User: How can an antibody cover a mostly helical surface whose hydrophobic patches lie among charges of both signs? The target is an ArnR1-like winged helix-turn-helix domain-containing protein from unclassified Euryarchaeota.

Target: MPPRFQSYRQWAEEVAPQLHAALSGEREISPQLPRTEAWLALCLFFGDSPLPLRDVIQMADGIEHAVPNPEEIAWGFLRLRTRGWLVEQEDRYGLTREGRRVIESVVGEGTVLDRMERLEVWTLAHPPPSDE

Starting Fv: VH: EVQLQESGPSLVKPSQTLSLTCSVTGDSIRLQIWSWIRKFPGNKLEYMGYIDFDGSTAYHPSLKSRISITRDTSKNQYYLQLNSVTTEDTATYYCASFSDDVWGAGTTVTVSS VL: DIVLTQSPATLSVTPGDSVSLSCRASQSVSNKLHWYQQKSHESPRLLIKYASQSLSGIPSRFSGSGSGTDFTLSINSVETEDFGMYFCQQKKSSVITFGGGTKLEIK

Here is the predicted structure of the unmutated complex.
């Protein structure tokens, strides 16, 4: 169980192997994580450039008062990659131009609470494409 | 380890502007959402407002005409400004993260002539 | 504004008693209702998030239930360190509000 204030960097190091494994070769998508995808997508949206996993985890904790677990990280990022929205640069993660454009139109103006709700609703209604 | 510390005057005269600083150590304020909350005499809490990742703010409607929350990422600080204070603004003021898992110790501000 | 009404205002108990604290919202907040504890001379501490979700480091004797407009914080077998103020808070609306609080005090 991650300590909430000890180190986001240490937690990022602990979850990174499962994320790397998912992005390297896994083709399955969890249809049951639309809220988690929206949660991680919003973190990447607030980053103007790709973020280290540590920063994504810190932002996610700030929104939900919960650090994402290894499964949430892996499947959330895999769902975003399957949409063609994930930029991956040497352990940094961001949104493609197209992903950012869609998310911007969905989240609109307002507070983090308004934006999270809109993106969650949209993500539930628009699952990523199935893989085979 | 993230730590928050409020600073500012303990006494403000009516009609003046109350200005408080929250100094954050242990991480960058750019990666979090930051709040001001106050506790009145009589143990009532009011969520005054917050500033989110891109500098957007949300304020309690009763304060909207008088409140401003700002930040300076280069100093790793965020600020509360409350204009035209009255004795009803006497309270203990807290800075806190939006998730409410990190709080400052609070600073008591008395509004009195 | 979403008004949160907490009852009772004061609850006097003996350590070992089990108690329930009520929070009622003026309109539905779904599950976006959180519970806080504040002891004398301390900052508030989050106890329960999203109506019923436990948090690391919070004793298991604290639990939450409810959804929509009616919410309950339960403390099973109150301990001496539990005395203090308890607040509910909603984050459904962008205008975040607290309830008026319940004081848990020793009988």

Reply: It has to bury those patches while leaving polar groups a partner or access to water. All structures and binding effects here are computed, not measured. H: and L: mark the antibody's heavy and light chains, each numbered sequentially; target residues have no prefix.

User: The first trial is L:Ser56Tyr, at a serine with no stable target contact. What happens?

Reply: The swap is predicted to be neutral. Tyrosine rests against Pro2 and Phe5, but contact near a potentially mobile terminus may be worth little. The starting design remains the current lead.

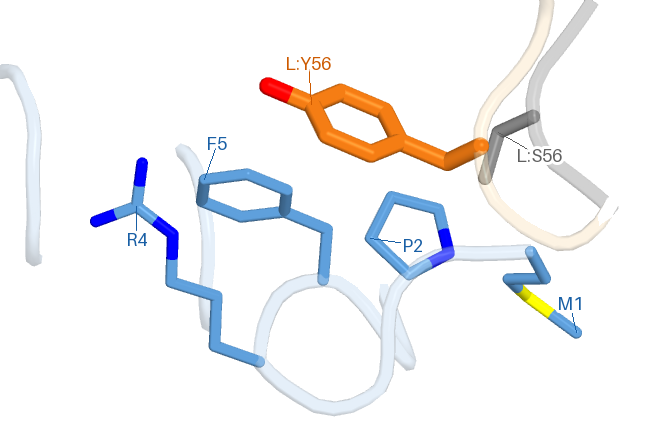
L:Ser56Tyr near Pro2 and Phe5, with the old side chain gray, the new one orange and target residues blue. In every panel, a dashed line is a polar contact in that particular model; the description keeps to bonds found in a majority of the models.

User: What about H:Gln32Asp + H:Asp101Gly? The glutamine hydrogen-bonds to Gln58's backbone; the aspartate pairs with Arg4, touches His65 and lies near the like-charged Asp61.

Reply: Predicted affinity is lower. H:Asp32 only grazes Gln58 and Gly62, glycine makes no lasting contact, and H:Tyr50 loses its hydrogen bond to Thr111. These losses probably outweigh any relief of repulsion, though neither swap can be singled out.

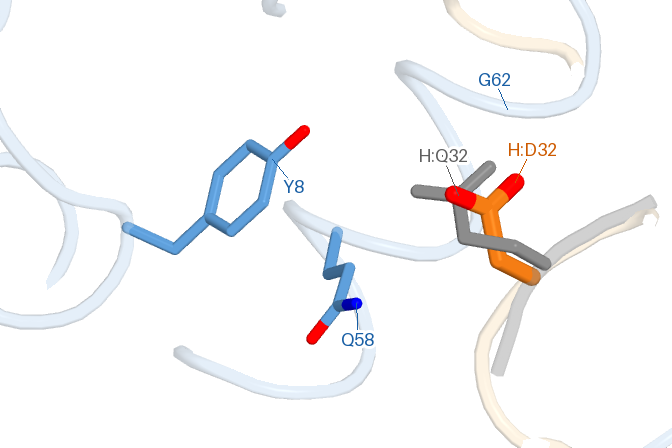
H:Gln32Asp beside Tyr8, Gln58 and Gly62.

User: H:Phe53 nestles against Phe46, Met59 and Ile63. How does H:Phe53Leu fare?

Reply: It is inferior by the score. Leucine reaches only Phe46, and a new contact between H:Asp52 and Val112 apparently fails to compensate.

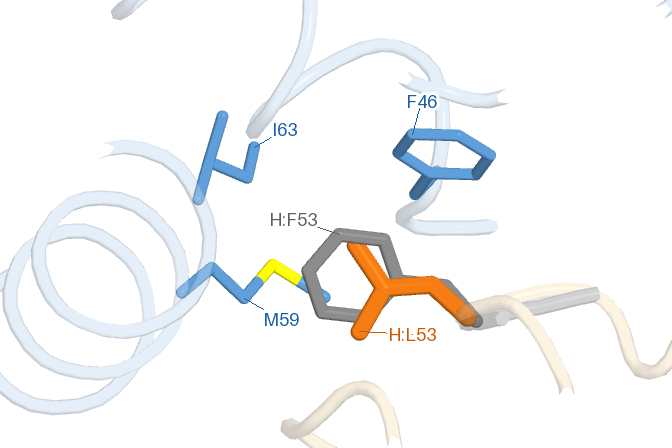
H:Phe53Leu with Phe46, Met59 and Ile63.

User: And H:Ile33Phe + H:Val102Leu? The isoleucine touches Val112, while the valine has no regular target partner.

Reply: This design is far less likely to bind, by the model. No reliable bound arrangement emerges, so contacts cannot explain it. The ring might crowd the interface, but either swap could be responsible.

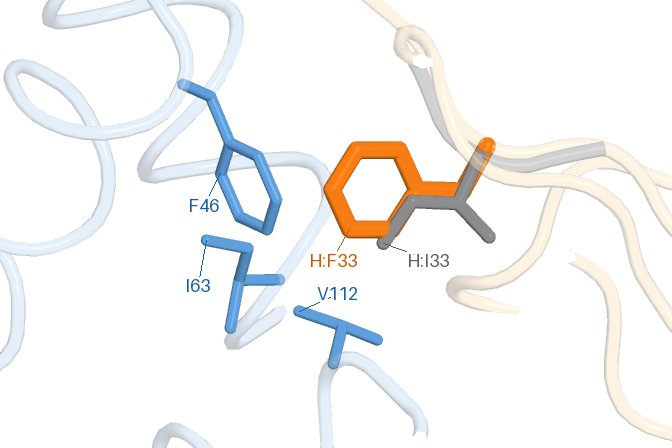
H:Ile33Phe with Phe46, Ile63 and Val112.

User: H:Gly55 makes no sustained target contact. What does H:Gly55Glu do?

Reply: Predicted affinity is essentially unchanged. Glutamate finds no partner either and presumably faces water. The starting design is still the current lead.

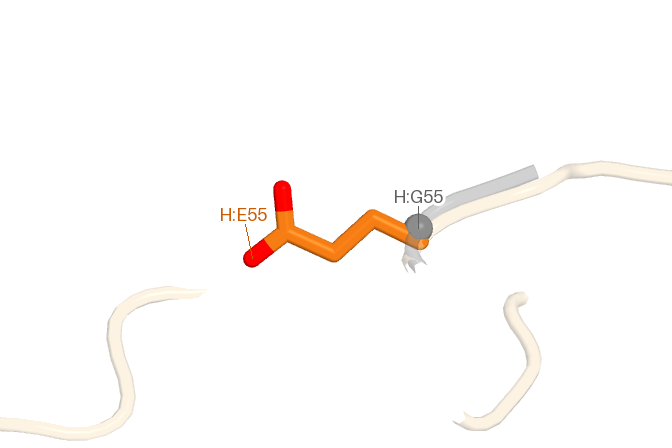
H:Gly55Glu, with no target residue near enough to draw.

User: How about H:Phe53Pro + H:Asp100Glu? That replaces the ring touching Phe46, Met59 and Ile63, and an aspartate without stable target contacts.

Reply: The pair is predicted to be beneficial and joins the current lead. Proline touches only Phe46, and glutamate stays unengaged. H:Asp52 now settles against Phe46, Thr111 and Val112, while H:Leu31 leaves Gln58 and L:Ser94 leaves Thr111. Proline's restricted backbone may shape CDR-H2 favorably, although this trial does not separate the swaps.

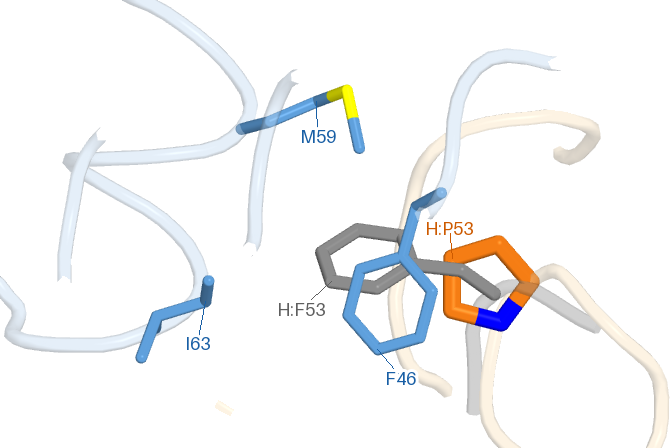
H:Phe53Pro with Phe46, Met59 and Ile63.

User: H:Ser99 now lies against Gly62 and His65, with its backbone hydrogen-bonded to His65. What follows from H:Ser99Asn?

Reply: Predicted affinity is higher, and the swap is carried forward. Asparagine keeps those contacts and adds a hydrogen bond to Asp61's backbone. The amide's longer reach probably explains the gain, even though L:Leu46 and L:Leu55 lose touch with His65.

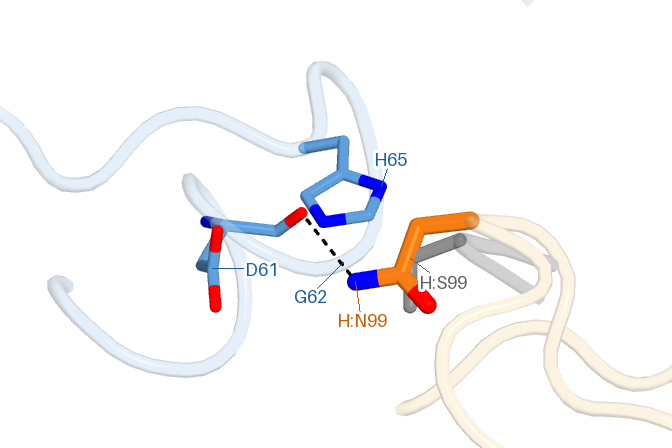
H:Ser99Asn beside Asp61, Gly62 and His65.

User: H:Asp27 forms a salt bridge with Arg54 and a hydrogen bond with Gln58. Does H:Asp27Glu matter?

Reply: It is about level by the score, so the current lead stands. Glutamate keeps the Gln58 bond but loses the bridge, and H:Leu31 leaves Asp55. A new hydrogen bond between H:Asp101 and His65 may offset this.

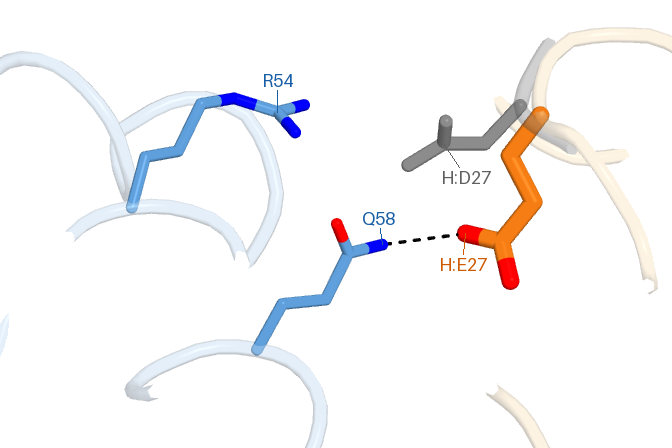
H:Asp27Glu near Arg54 and Gln58.

User: What about L:Lys91Asp, where lysine just brushes Leu113?

Reply: It is predicted to be deleterious. Aspartate also brushes Leu113, but Arg115 loses its salt bridge with H:Asp52 and hydrogen bond with H:Ser56, both present in the current lead. Local contacts do not explain this; the charge reversal may act indirectly.

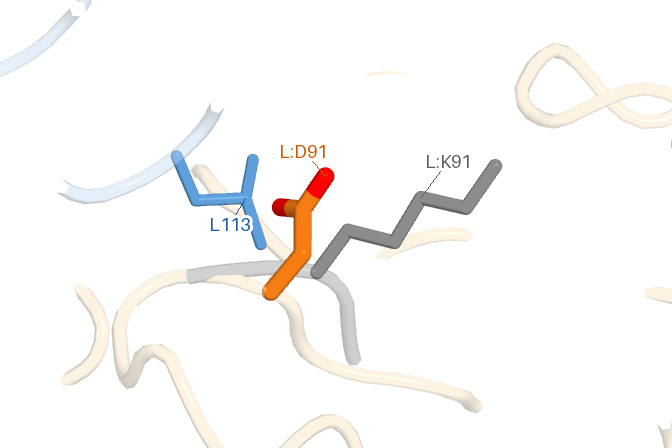
L:Lys91Asp beside Leu113.

User: And H:Gln32Ser + H:Ser56Glu? The old residues hydrogen-bond to Gln58's backbone and Arg115, respectively.

Reply: By the model, this variant is less likely to bind. H:Ser32 scarcely reaches Gln58, and H:Glu56 merely skims Gly110 and Arg115, so opposite charges do not guarantee a bridge. L:Leu46 regains His65, but L:Ser94 loses a hydrogen bond to Asp114. The missing hydrogen bonds are a plausible cause.

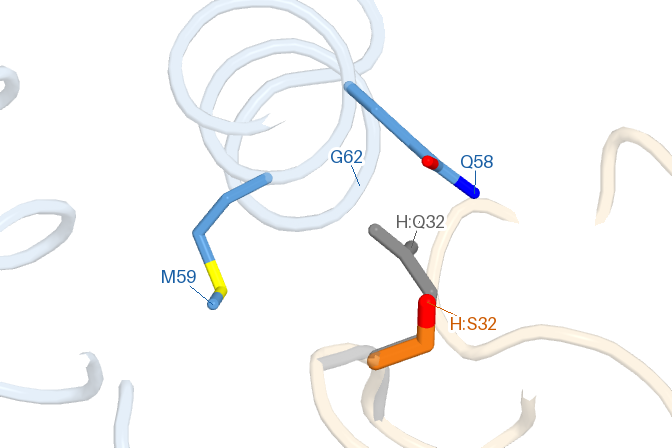
H:Gln32Ser with Gln58, Met59 and Gly62.

User: H:Ala58 touches Thr111, and H:Asp101 touches His65. How does H:Ala58Gln + H:Asp101Leu compare?

Reply: It is inferior to the current lead by the score. Glutamine retains Thr111, while leucine only grazes Asp61. His65 gains light-chain contacts, but H:Leu31 leaves Asp55, H:Gln32 loses its bond to Gln58's backbone, and L:Lys92 loses its bridge to Glu117. Together the swaps seem to shift the interface unfavorably.

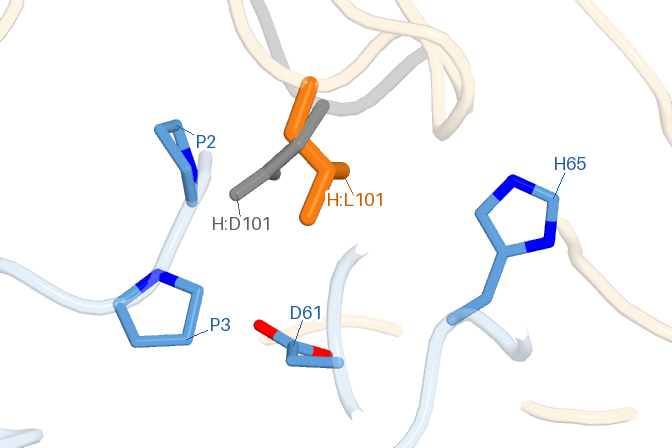
H:Asp101Leu near Pro3, Asp61 and His65.

User: H:Thr57 makes glancing contact with Thr111. What does H:Thr57Lys bring?

Reply: It is predicted to be neutral and is not kept. Lysine is equally peripheral, which may explain the tolerance. His65 trades H:Asp101 for L:Leu46, and H:Asp52 loses its Arg115 bridge, suggesting that bridge alone is not decisive.

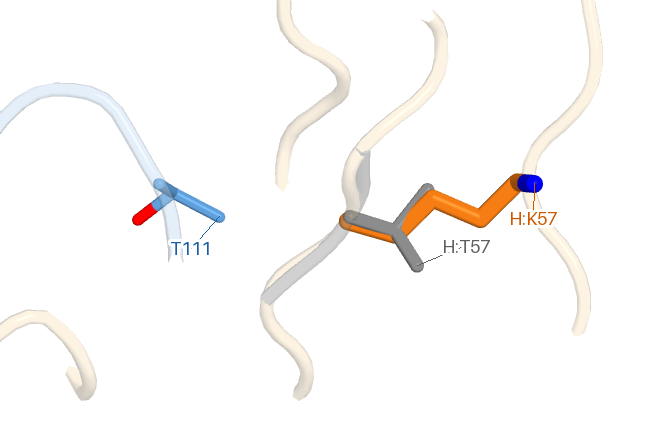
H:Thr57Lys beside Thr111.

User: H:Pro53 rests on Phe46. What happens with H:Pro53Leu?

Reply: Predicted affinity is much lower. Leucine touches both Phe46 and Met59, and H:Leu31, H:Asp54 and L:Ser94 gain contacts. However, H:Asp52 loses Phe46, Thr111 and its Arg115 bridge. This single swap shows that proline matters to the prediction, probably by positioning its neighbor.

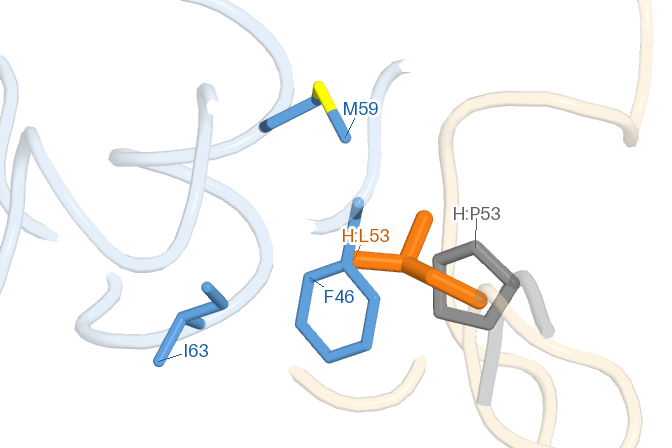
H:Pro53Leu with Phe46, Met59 and Ile63.

User: What about H:Asp101Asn + L:Ser94Met? The aspartate touches His65, and the serine hydrogen-bonds to Asp114.

Reply: The combination is predicted to be deleterious. Asparagine only skims Asp61 and His65, while methionine lies against Asp114 without the hydrogen bond. Covering a carboxylate with a nonpolar group may be costly, but either swap could contribute.

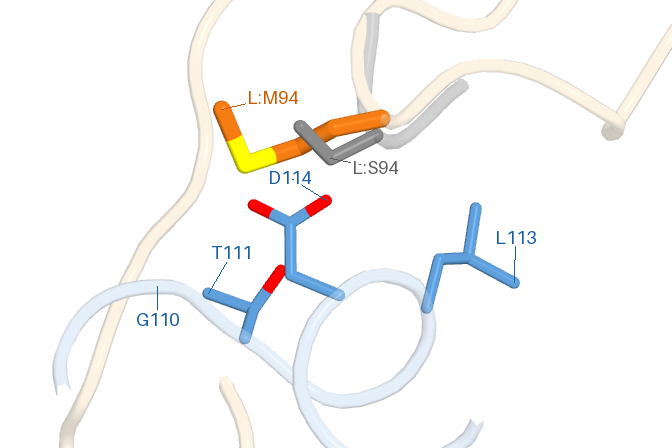
L:Ser94Met near Thr111, Leu113 and Asp114.

User: Which design comes out best overall?

Reply: The one carrying H:Phe53Pro + H:Ser99Asn + H:Asp100Glu. Its predicted affinity is much higher than the starting design's, and its interface is confidently modelled.

Sequence: VH: EVQLQESGPSLVKPSQTLSLTCSVTGDSIRLQIWSWIRKFPGNKLEYMGYIDPDGSTAYHPSLKSRISITRDTSKNQYYLQLNSVTTEDTATYYCASFNEDVWGAGTTVTVSS VL: DIVLTQSPATLSVTPGDSVSLSCRASQSVSNKLHWYQQKSHESPRLLIKYASQSLSGIPSRFSGSGSGTDFTLSINSVETEDFGMYFCQQKKSSVITFGGGTKLEIK

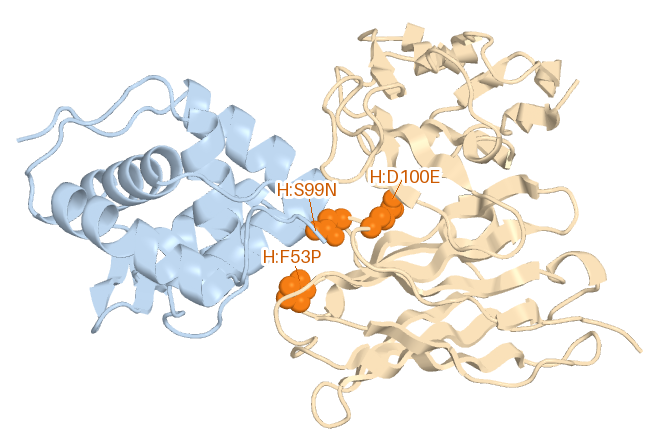
The whole complex, with the target pale blue, the binder pale orange and the side chains from H:Phe53Pro + H:Ser99Asn + H:Asp100Glu as orange spheres.

User: What does this target want from a binder?

Reply: The predictions favor hydrophobic contacts surrounded by well-placed polar groups. H:Leu31 covers Met59, while H:Ile33, H:Phe98 and L:Ile96 cover the Val112 and Leu113 patch, though none is varied alone. The clearest preferences are proline at H:53, with H:Asp52 seated against the target, and asparagine at H:99, reaching Asp61's backbone.

Paired swaps tentatively support keeping H:Gln32's amide for Gln58, small hydroxyls at H:56 and L:94 for Arg115 and Asp114, and aspartate at H:101 beside His65. The predictions disfavor leucine at H:53, aspartate at L:91, and enlarging H:33 and H:102 together. They give little reward for added contact that sacrifices the existing polar network.